Researcher: How can an antibody grip a surface that mixes charged side chains, histidines and hydrophobic patches? The target is bacterial 5-hydroxyisourate hydrolase: MSGKLSTHVLDTVHGCPARNMQIDLWAIADDGRKNLLKTLYTNQDGRTDELLLNETEIKAGIYEICFYVSDYFANCGAVLPEPNFLTTVPVRFGIANGSDRYHVPLLVSPWAYSTYRGS

The starting antibody Fv is: VH: QVQLVQSGAEVKKPGSSVKVSCKSSGGTDNDVSVSWVRQAPGQGLDWMGGIILGFSYAAYAQKFQGRVTISADIFSNTAYMELNSLTSEDTAVYFCARQTINDDDEMSVVWGQGTTVTVSS VL: QSALTQPPAVSGTPGQRVTISCSGSDSILGRLNVNWYQQFPGTAPKLLIYSNNKRGSVVPDRFSGSKSGTSASLAISGLQSEDEAEYYCAAADSFGLHGVFGGGTQLTVL

Predicted starting complex, target first:
Amino acid sequence: MSGKLSTHVLDTVHGCPARNMQIDLWAIADDGRKNLLKTLYTNQDGRTDELLLNETEIKAGIYEICFYVSDYFANCGAVLPEPNFLTTVPVRFGIANGSDRYHVPLLVSPWAYSTYRGS
Amino acid sequence: QVQLVQSGAEVKKPGSSVKVSCKSSGGTDNDVSVSWVRQAPGQGLDWMGGIILGFSYAAYAQKFQGRVTISADIFSNTAYMELNSLTSEDTAVYFCARQTINDDDEMSVVWGQGTTVTVSS
Amino acid sequence: QSALTQPPAVSGTPGQRVTISCSGSDSILGRLNVNWYQQFPGTAPKLLIYSNNKRGSVVPDRFSGSKSGTSASLAISGLQSEDEAEYYCAAADSFGLHGVFGGGTQLTVL
Repeated sequence: MSGKLSTHVLDTVHGCPARNMQIDLWAIADDGRKNLLKTLYTNQDGRTDELLLNETEIKAGIYEICFYVSDYFANCGAVLPEPNFLTTVPVRFGIANGSDRYHVPLLVSPWAYSTYRGS
Repeated sequence: QVQLVQSGAEVKKPGSSVKVSCKSSGGTDNDVSVSWVRQAPGQGLDWMGGIILGFSYAAYAQKFQGRVTISADIFSNTAYMELNSLTSEDTAVYFCARQTINDDDEMSVVWGQGTTVTVSS
Repeated sequence: QSALTQPPAVSGTPGQRVTISCSGSDSILGRLNVNWYQQFPGTAPKLLIYSNNKRGSVVPDRFSGSKSGTSASLAISGLQSEDEAEYYCAAADSFGLHGVFGGGTQLTVL
């Protein structure tokens, strides 16, 4: 019943949740301006302890989740070219109905990522 | 009341391949994964790989990399596991397991009945 | 490369509390949550514990799980004869894409 926005990050190189990845949530205005709504970090399960948008916050609009992928892999001890191929990964999406549930996961390596709408 | 029904038992010759199906019924949530696990006679559980059903993203245990393909048909709610280049060591019961992967607090796991694959010359 | 290590067997008498250990490397238990499964001969496994310490649906509260560092444990209090089974720990990601099982522990109820 209640709308919400959540995320979930898998490190596909190590086959584990991506812990301690920074995630920024931006609202995108009609003119393209970005307004930072939250900065969160993934927990041990690759999720966030606080929802990106809870039932009182979620509303129709355009959003972007920015995943700090290169910092995460550097903290894991990855030795990668500078600059990294993936630095931050922005995922821009729309919420059409604030009463719906939106889950926007990221499956990521230093060289590729995938996302999809879950629930 | 999700139920998983796997395809029937198979007898295979060394060098051939087998494809086992795992059909879901009764569930409505597309945010699930299906894992494949086998158990040789008298042995423990051996994880083979998994797939996010609605996205068709699959991952495999290193032991099976290159020999196993896990796929899904979301329109028939069926996951598949194909194992190639069979040897007698691949004789086992092959299970599928479906779990919820959404952001709900409660994880649900349902297992199929198992499919016996016998590899003999 | 490290596997999960379980004792091959444990035993107890009705009413006792028994524990089954599960240990692994930092690359496994330092990164992954632990599930516990119960398996009777000739049947599919059944989920007991997920996310280290959460009970599965309809699992009695005498089953409990914990994880600390590179070690996890399943505890069964008030042991009953029907608890005689094989028990597996598994380390898995929350997508169900990556996992590994321990070798299993046969519980005998004397």

Modeller: The structures and outcomes are all computed, so treat them as informed guesses rather than measurements. H: and L: mark the heavy and light chains, each numbered sequentially; unprefixed residues are the target's. The template is the best design so far.

Researcher: Take H:Asp103Asn/L:Gly30Gln/L:Phe95Thr. H:Asp103 salt-bridges Arg47, L:Phe95 lies against His8, Leu10, Pro105 and Leu107, and L:Gly30 has no steady partner. True or false: binding changes little.

Modeller: False; predicted binding deteriorates sharply, with no reliable pose. Losing the aromatic ring may matter, but these mutations cannot be separated.

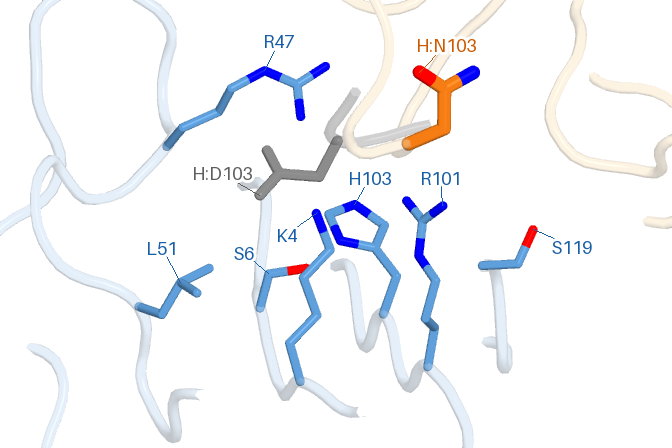
H:Asp103Asn overlaid on the template near Arg47 and His103, with old side chains gray, new ones orange and target residues blue. Each close-up shows one of several predicted models, with close polar atoms joined by dashes; the text follows the consensus of the predictions, so the two can differ.

Researcher: L:Asn33Val replaces a hydrogen bond donor to Asp45. Claim: it binds better.

Modeller: Disagree; predictions are about equal. Valine rests against Gln44 instead, so that bond seems dispensable.

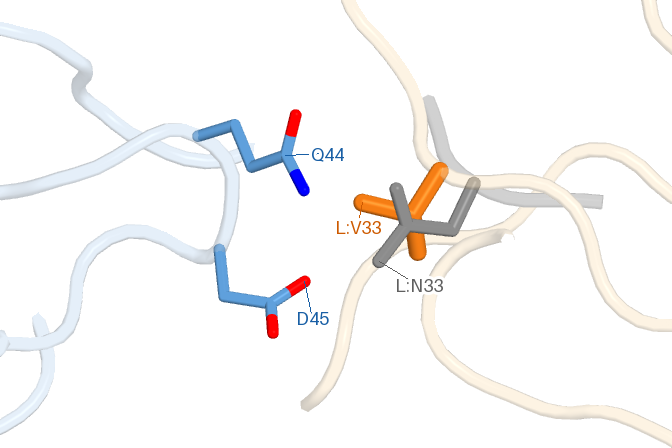
L:Asn33Val beside Gln44 and Asp45.

Researcher: Is H:Ile52Thr/H:Phe55Gln/H:Asp104Glu a better binder? H:Ile52 and H:Phe55 in CDR-H2 contact Tyr116, and H:Asp104 pairs with Arg101.

Modeller: No, it is predicted to be far poorer, and its placement is uncertain. Making both hydrophobic residues polar plausibly weakens the hold on Tyr116.

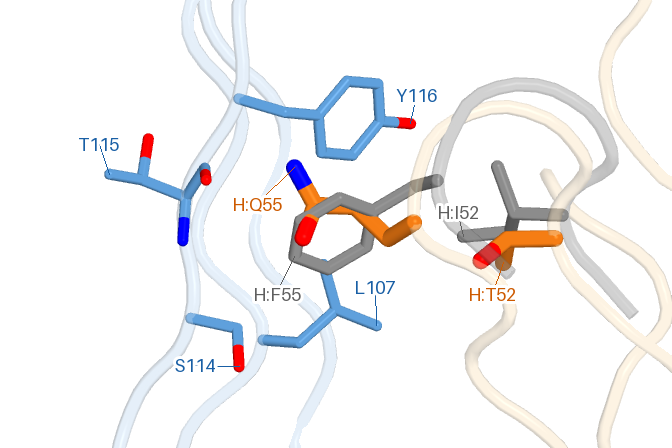
H:Ile52Thr/H:Phe55Gln overlaid on the template near Thr115 and Tyr116.

Researcher: In H:Ile101Leu/H:Asp103Pro/L:Ala92Thr, the CDR-H3 residues both bind Arg47, by backbone hydrogen bond and salt bridge respectively. L:Ala92 lacks steady contacts. True or false: little changes.

Modeller: False; predicted binding improves, and this becomes the template. Leucine keeps the backbone bond, proline only grazes Arg47, and threonine finds no partner. Proline may stiffen the loop, though no mutation can be credited alone.

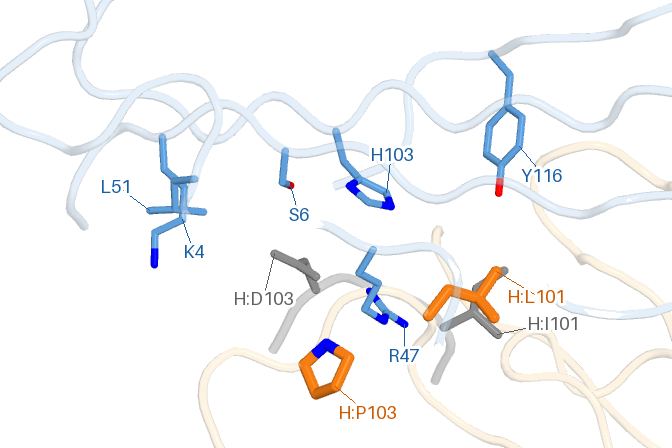
H:Ile101Leu/H:Asp103Pro near Arg47 and His103.

Researcher: Consider H:Asp31Thr/L:Ser51Asn/L:Ser94Ala. H:Asp31 hydrogen-bonds to Tyr116 and Ser119, both serines to Asp45, and L:Ser94 also to His8. Claim: it binds better.

Modeller: Disagree; it is predicted to bind much worse, without settling into a pose. Alanine lacks serine's hydroxyl, which is one possible cause.

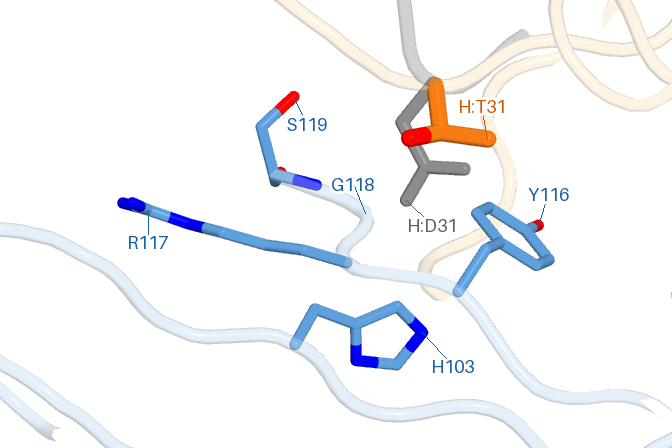
H:Asp31Thr overlaid on the template near Tyr116 and Ser119.

Researcher: Does H:Leu101Ile/H:Asn102Asp/L:Leu32Tyr beat the template? H:Leu101 bonds to Arg47, H:Asn102 bonds to Ser6 and Arg101, and L:Leu32 touches Cys16.

Modeller: No, the prediction is far poorer. Isoleucine keeps its backbone bond, aspartate bridges Arg47 and Arg101, and tyrosine bonds to Gly15. H:Asp31 loses its Ser119 bond, but the contacts hardly explain so large a drop.

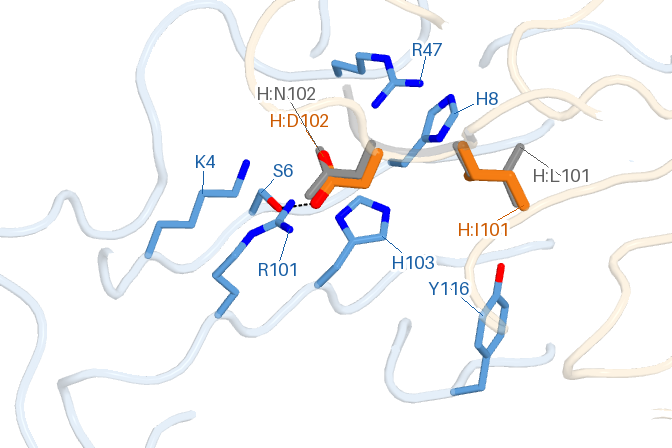
H:Leu101Ile/H:Asn102Asp near Arg47 and Arg101.

Researcher: In H:Pro103Trp/L:Leu32Gln/L:His98Gln, the old residues brush Arg47, Cys16 and Gly15 respectively. True or false: binding stays similar.

Modeller: False; modelled binding falls steeply, and no dependable pose emerges. Tryptophan may be too bulky, though the glutamines could contribute.

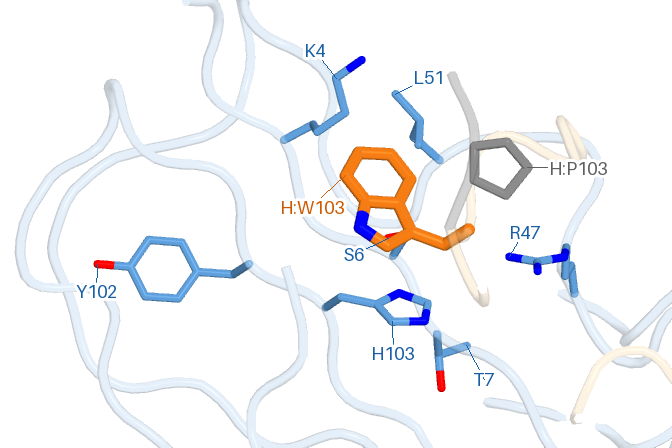
H:Pro103Trp overlaid on the template near Arg47 and His103.

Researcher: Now H:Asn102Asp alone, at the residue meeting Ser6, Arg101 and His103. Claim: it is better.

Modeller: Disagree; it is computed to be about equal. A new salt bridge to Lys4 may be offset by H:Asp31 losing Ser119. The earlier drop therefore probably involves the accompanying mutations.

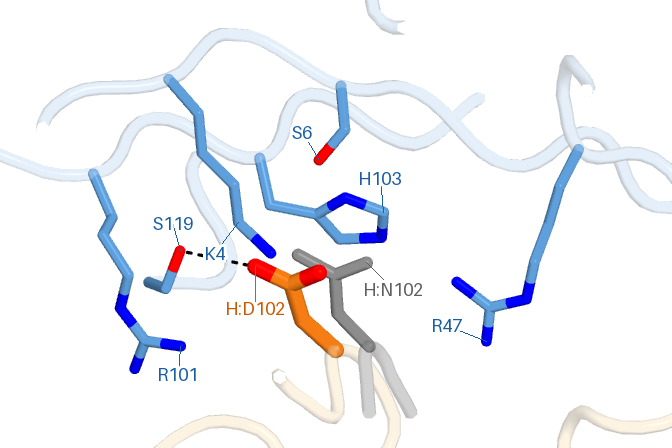
H:Asn102Asp near Lys4 and His103.

Researcher: Is H:Asn102His/L:Asn33Leu/L:His98Thr stronger? H:Asn102 bonds to Ser6 and Arg101, L:Asn33 to Gln44 and Asp45, and L:His98 touches Gly15.

Modeller: No, it is predicted to be weaker. Histidine touches Ser119, leucine meets Asp45, and threonine bonds to Gly15's backbone. Losing both asparagines' hydrogen bonds may add up, although each position tolerates a change alone.

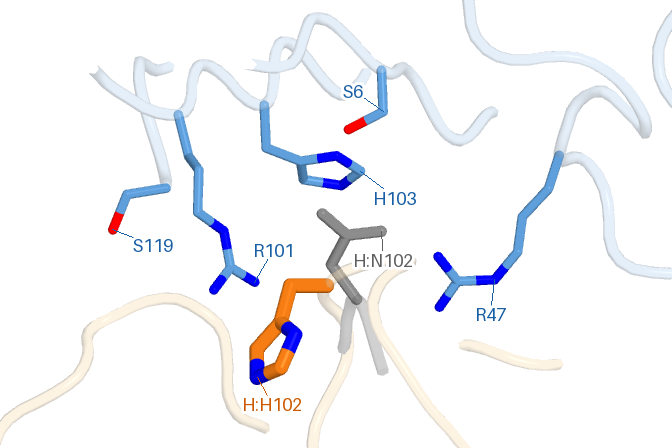
H:Asn102His near Ser6 and Ser119.

Researcher: Take H:Asp31Thr/H:Tyr57Leu/H:Pro103Arg. H:Asp31 holds the target's tail, H:Tyr57 contacts Leu107, and H:Pro103 skims Arg47. True or false: the effect is small.

Modeller: False; predicted binding is far worse, with no trustworthy placement. Arginine could repel Arg47, while H:Asp31Thr, shared with another much weaker mutant, is also suspect.

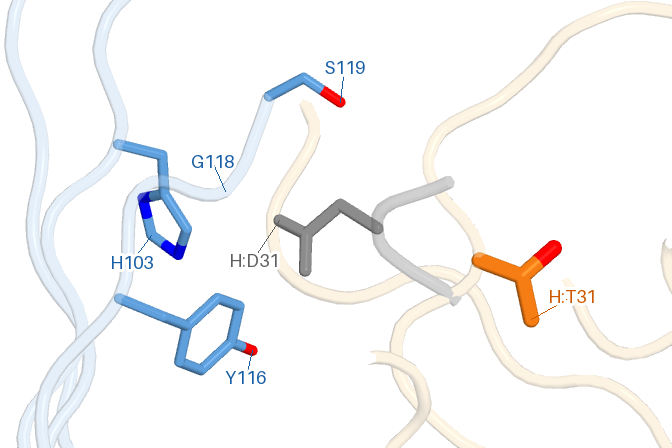
H:Asp31Thr overlaid on the template near Gly118 and Ser119.

Researcher: H:Asn102Gly removes the side chain beside Ser6 and His103. Claim: binding improves.

Modeller: Disagree; the prediction is roughly level. Glycine's backbone bonds to Arg47, while H:Asp104 loses a bridge to Lys4. The asparagine side chain apparently adds little.

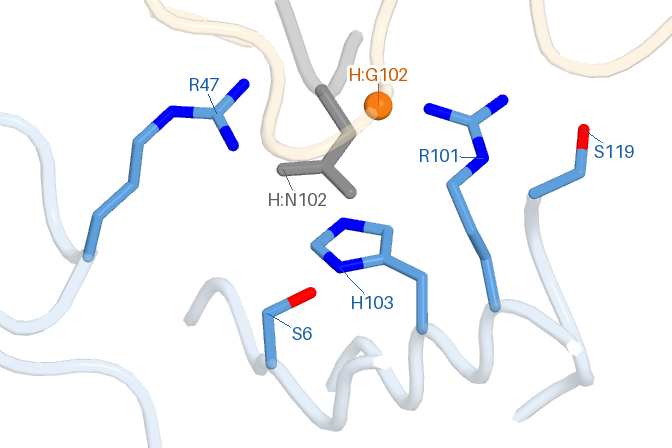
H:Asn102Gly near Ser6 and Arg47.

Researcher: Is H:Asp31Tyr better? This CDR-H1 aspartate bonds to Tyr116 and Ser119 and touches Gly118.

Modeller: Yes, it is predicted to bind better and becomes the template. Tyrosine bonds to His8 and nestles against His103, Pro105 and Tyr116. The pose shifts: H:Asn30 engages the tail, and L:Arg31 leaves His14 and Cys16. The ring probably fills space that shorter side chains cannot reach.

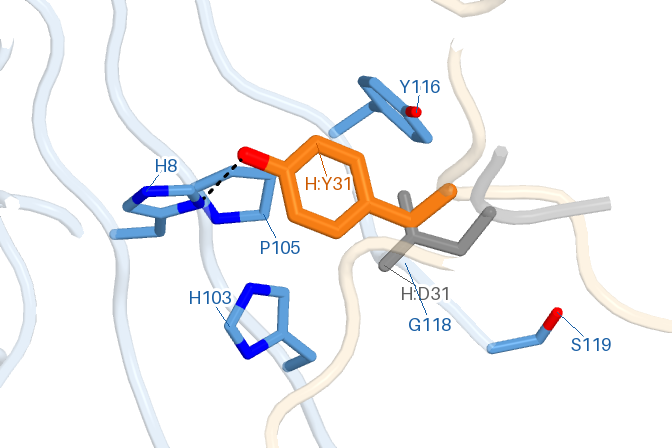
H:Asp31Tyr among His8, His103, Pro105 and Tyr116.

Researcher: Next is H:Asn102Leu. The asparagine now touches Arg101 and bonds to Ser119's backbone. True or false: binding hardly changes.

Modeller: False; computed binding improves, and the mutation is kept. Leucine lies against Arg101, His103 and Ser119, while H:Asn30 and H:Tyr31 form backbone-to-backbone bonds with Ser119. In this pose, covering the carbon portions of those side chains seems more useful than a polar group.

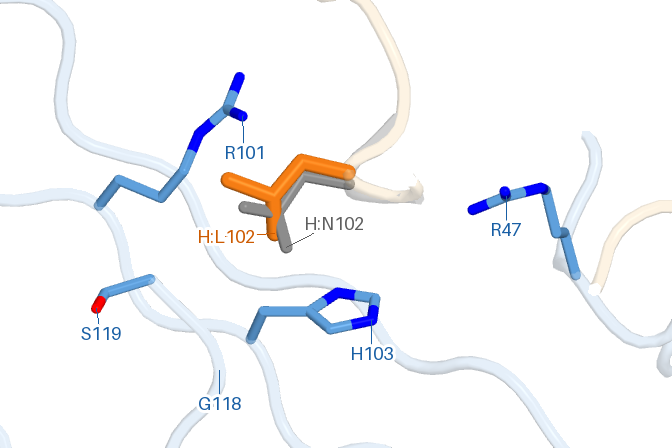
H:Asn102Leu beside Arg101, His103 and Ser119.

Researcher: Consider H:Asp29Leu/H:Gly54Ala/H:Phe55Ile. H:Asp29 grazes Ser119, H:Gly54 grazes Tyr116, and H:Phe55 spans Pro105, Leu107 and Ser114 through Tyr116. Claim: it binds better.

Modeller: Disagree; it is predicted to be far worse. Leucine has no steady partner, and alanine and isoleucine reach only Tyr116. The pose moves, and H:Asn30 loses tail contacts. Isoleucine probably cannot replace the broad ring, though the mutations are entangled.

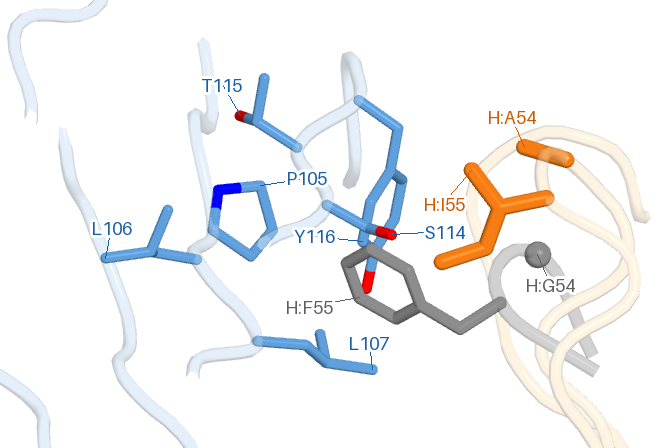
H:Gly54Ala/H:Phe55Ile near Pro105, Leu107 and Tyr116.

Researcher: Does H:Asn30Ser/H:Leu101Tyr/L:Ser94Ile bind better? H:Asn30 bonds along the tail, H:Leu101 to Arg47, and L:Ser94 to His8 and Asp45.

Modeller: No, modelled binding is much poorer and the pose is unresolved. Disrupted hydrogen bonds or crowding by the larger residues could each be responsible.

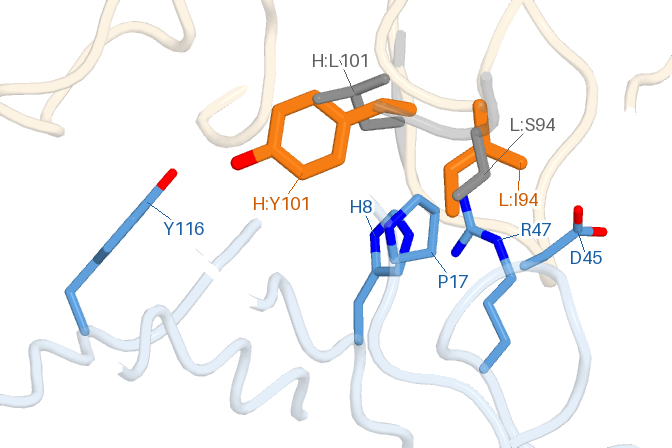
H:Leu101Tyr/L:Ser94Ile overlaid on the template near His8, Asp45 and Arg47.

Researcher: H:Asp105Glu lengthens a residue with no steady target contact. True or false: binding changes very little.

Modeller: True, as predicted. Glutamate only brushes Met1, so the position appears peripheral.

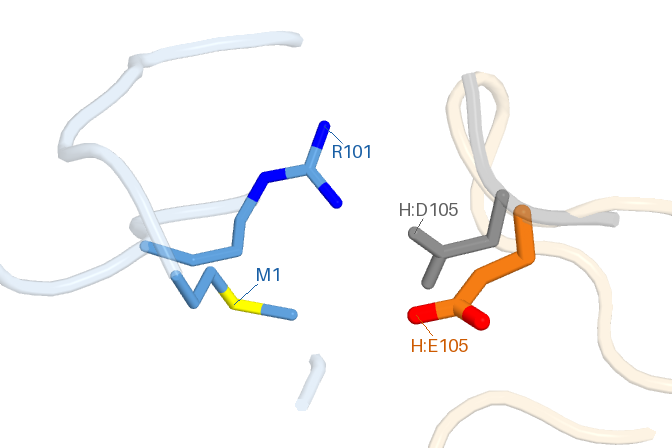
H:Asp105Glu near Met1 and Arg101.

Researcher: H:Tyr57Asn replaces a ring lying against Leu10, Thr12 and Leu107. Claim: it is better.

Modeller: Disagree; predicted binding is worse. Asparagine retains only Leu107, probably being too small and polar to cover this patch.

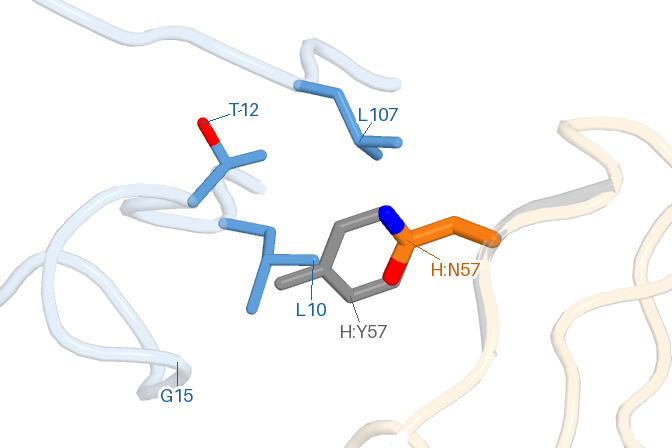
H:Tyr57Asn near Leu10, Thr12 and Leu107.

Researcher: Which design comes out best?

Modeller: The one carrying H:Asp31Tyr/H:Ile101Leu/H:Asn102Leu/H:Asp103Pro/L:Ala92Thr. It is predicted to bind far better than the start, with a confidently modelled interface. Its sequence is: VH: QVQLVQSGAEVKKPGSSVKVSCKSSGGTDNYVSVSWVRQAPGQGLDWMGGIILGFSYAAYAQKFQGRVTISADIFSNTAYMELNSLTSEDTAVYFCARQTLLPDDEMSVVWGQGTTVTVSS VL: QSALTQPPAVSGTPGQRVTISCSGSDSILGRLNVNWYQQFPGTAPKLLIYSNNKRGSVVPDRFSGSKSGTSASLAISGLQSEDEAEYYCAATDSFGLHGVFGGGTQLTVL

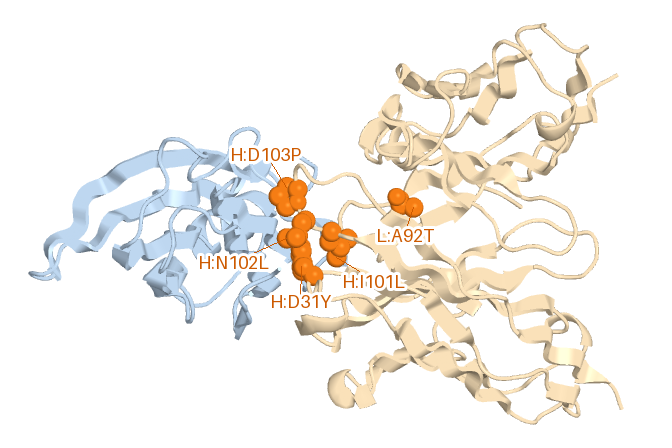
The final complex, with the target pale blue, the binder pale orange and mutated side chains as orange spheres.

Researcher: What does this target want from a binder?

Modeller: The predictions favor aromatic rings over its strands: H:Tyr31 at His8, His103 and Pro105, and H:Tyr57 at Leu10 and Leu107. They also favor hydrophobic H:Leu102 against Arg101 and His103. Single mutations support those choices.

Evidence from combined mutations suggests keeping the rings of H:Phe55 by Tyr116 and L:Phe95 by Leu10, compact H:Pro103, and H:Leu101 with its backbone bond to Arg47. It also favors small hydrogen-bonding side chains at H:Asn30, along the tail, and L:Ser94, between His8 and Asp45.

Avoid shrinking the aromatics or making them small polar residues, and be wary of bulk or positive charge at H:103. Do not count on salt bridges: adding them brings no predicted gain here, and the final interface does without them.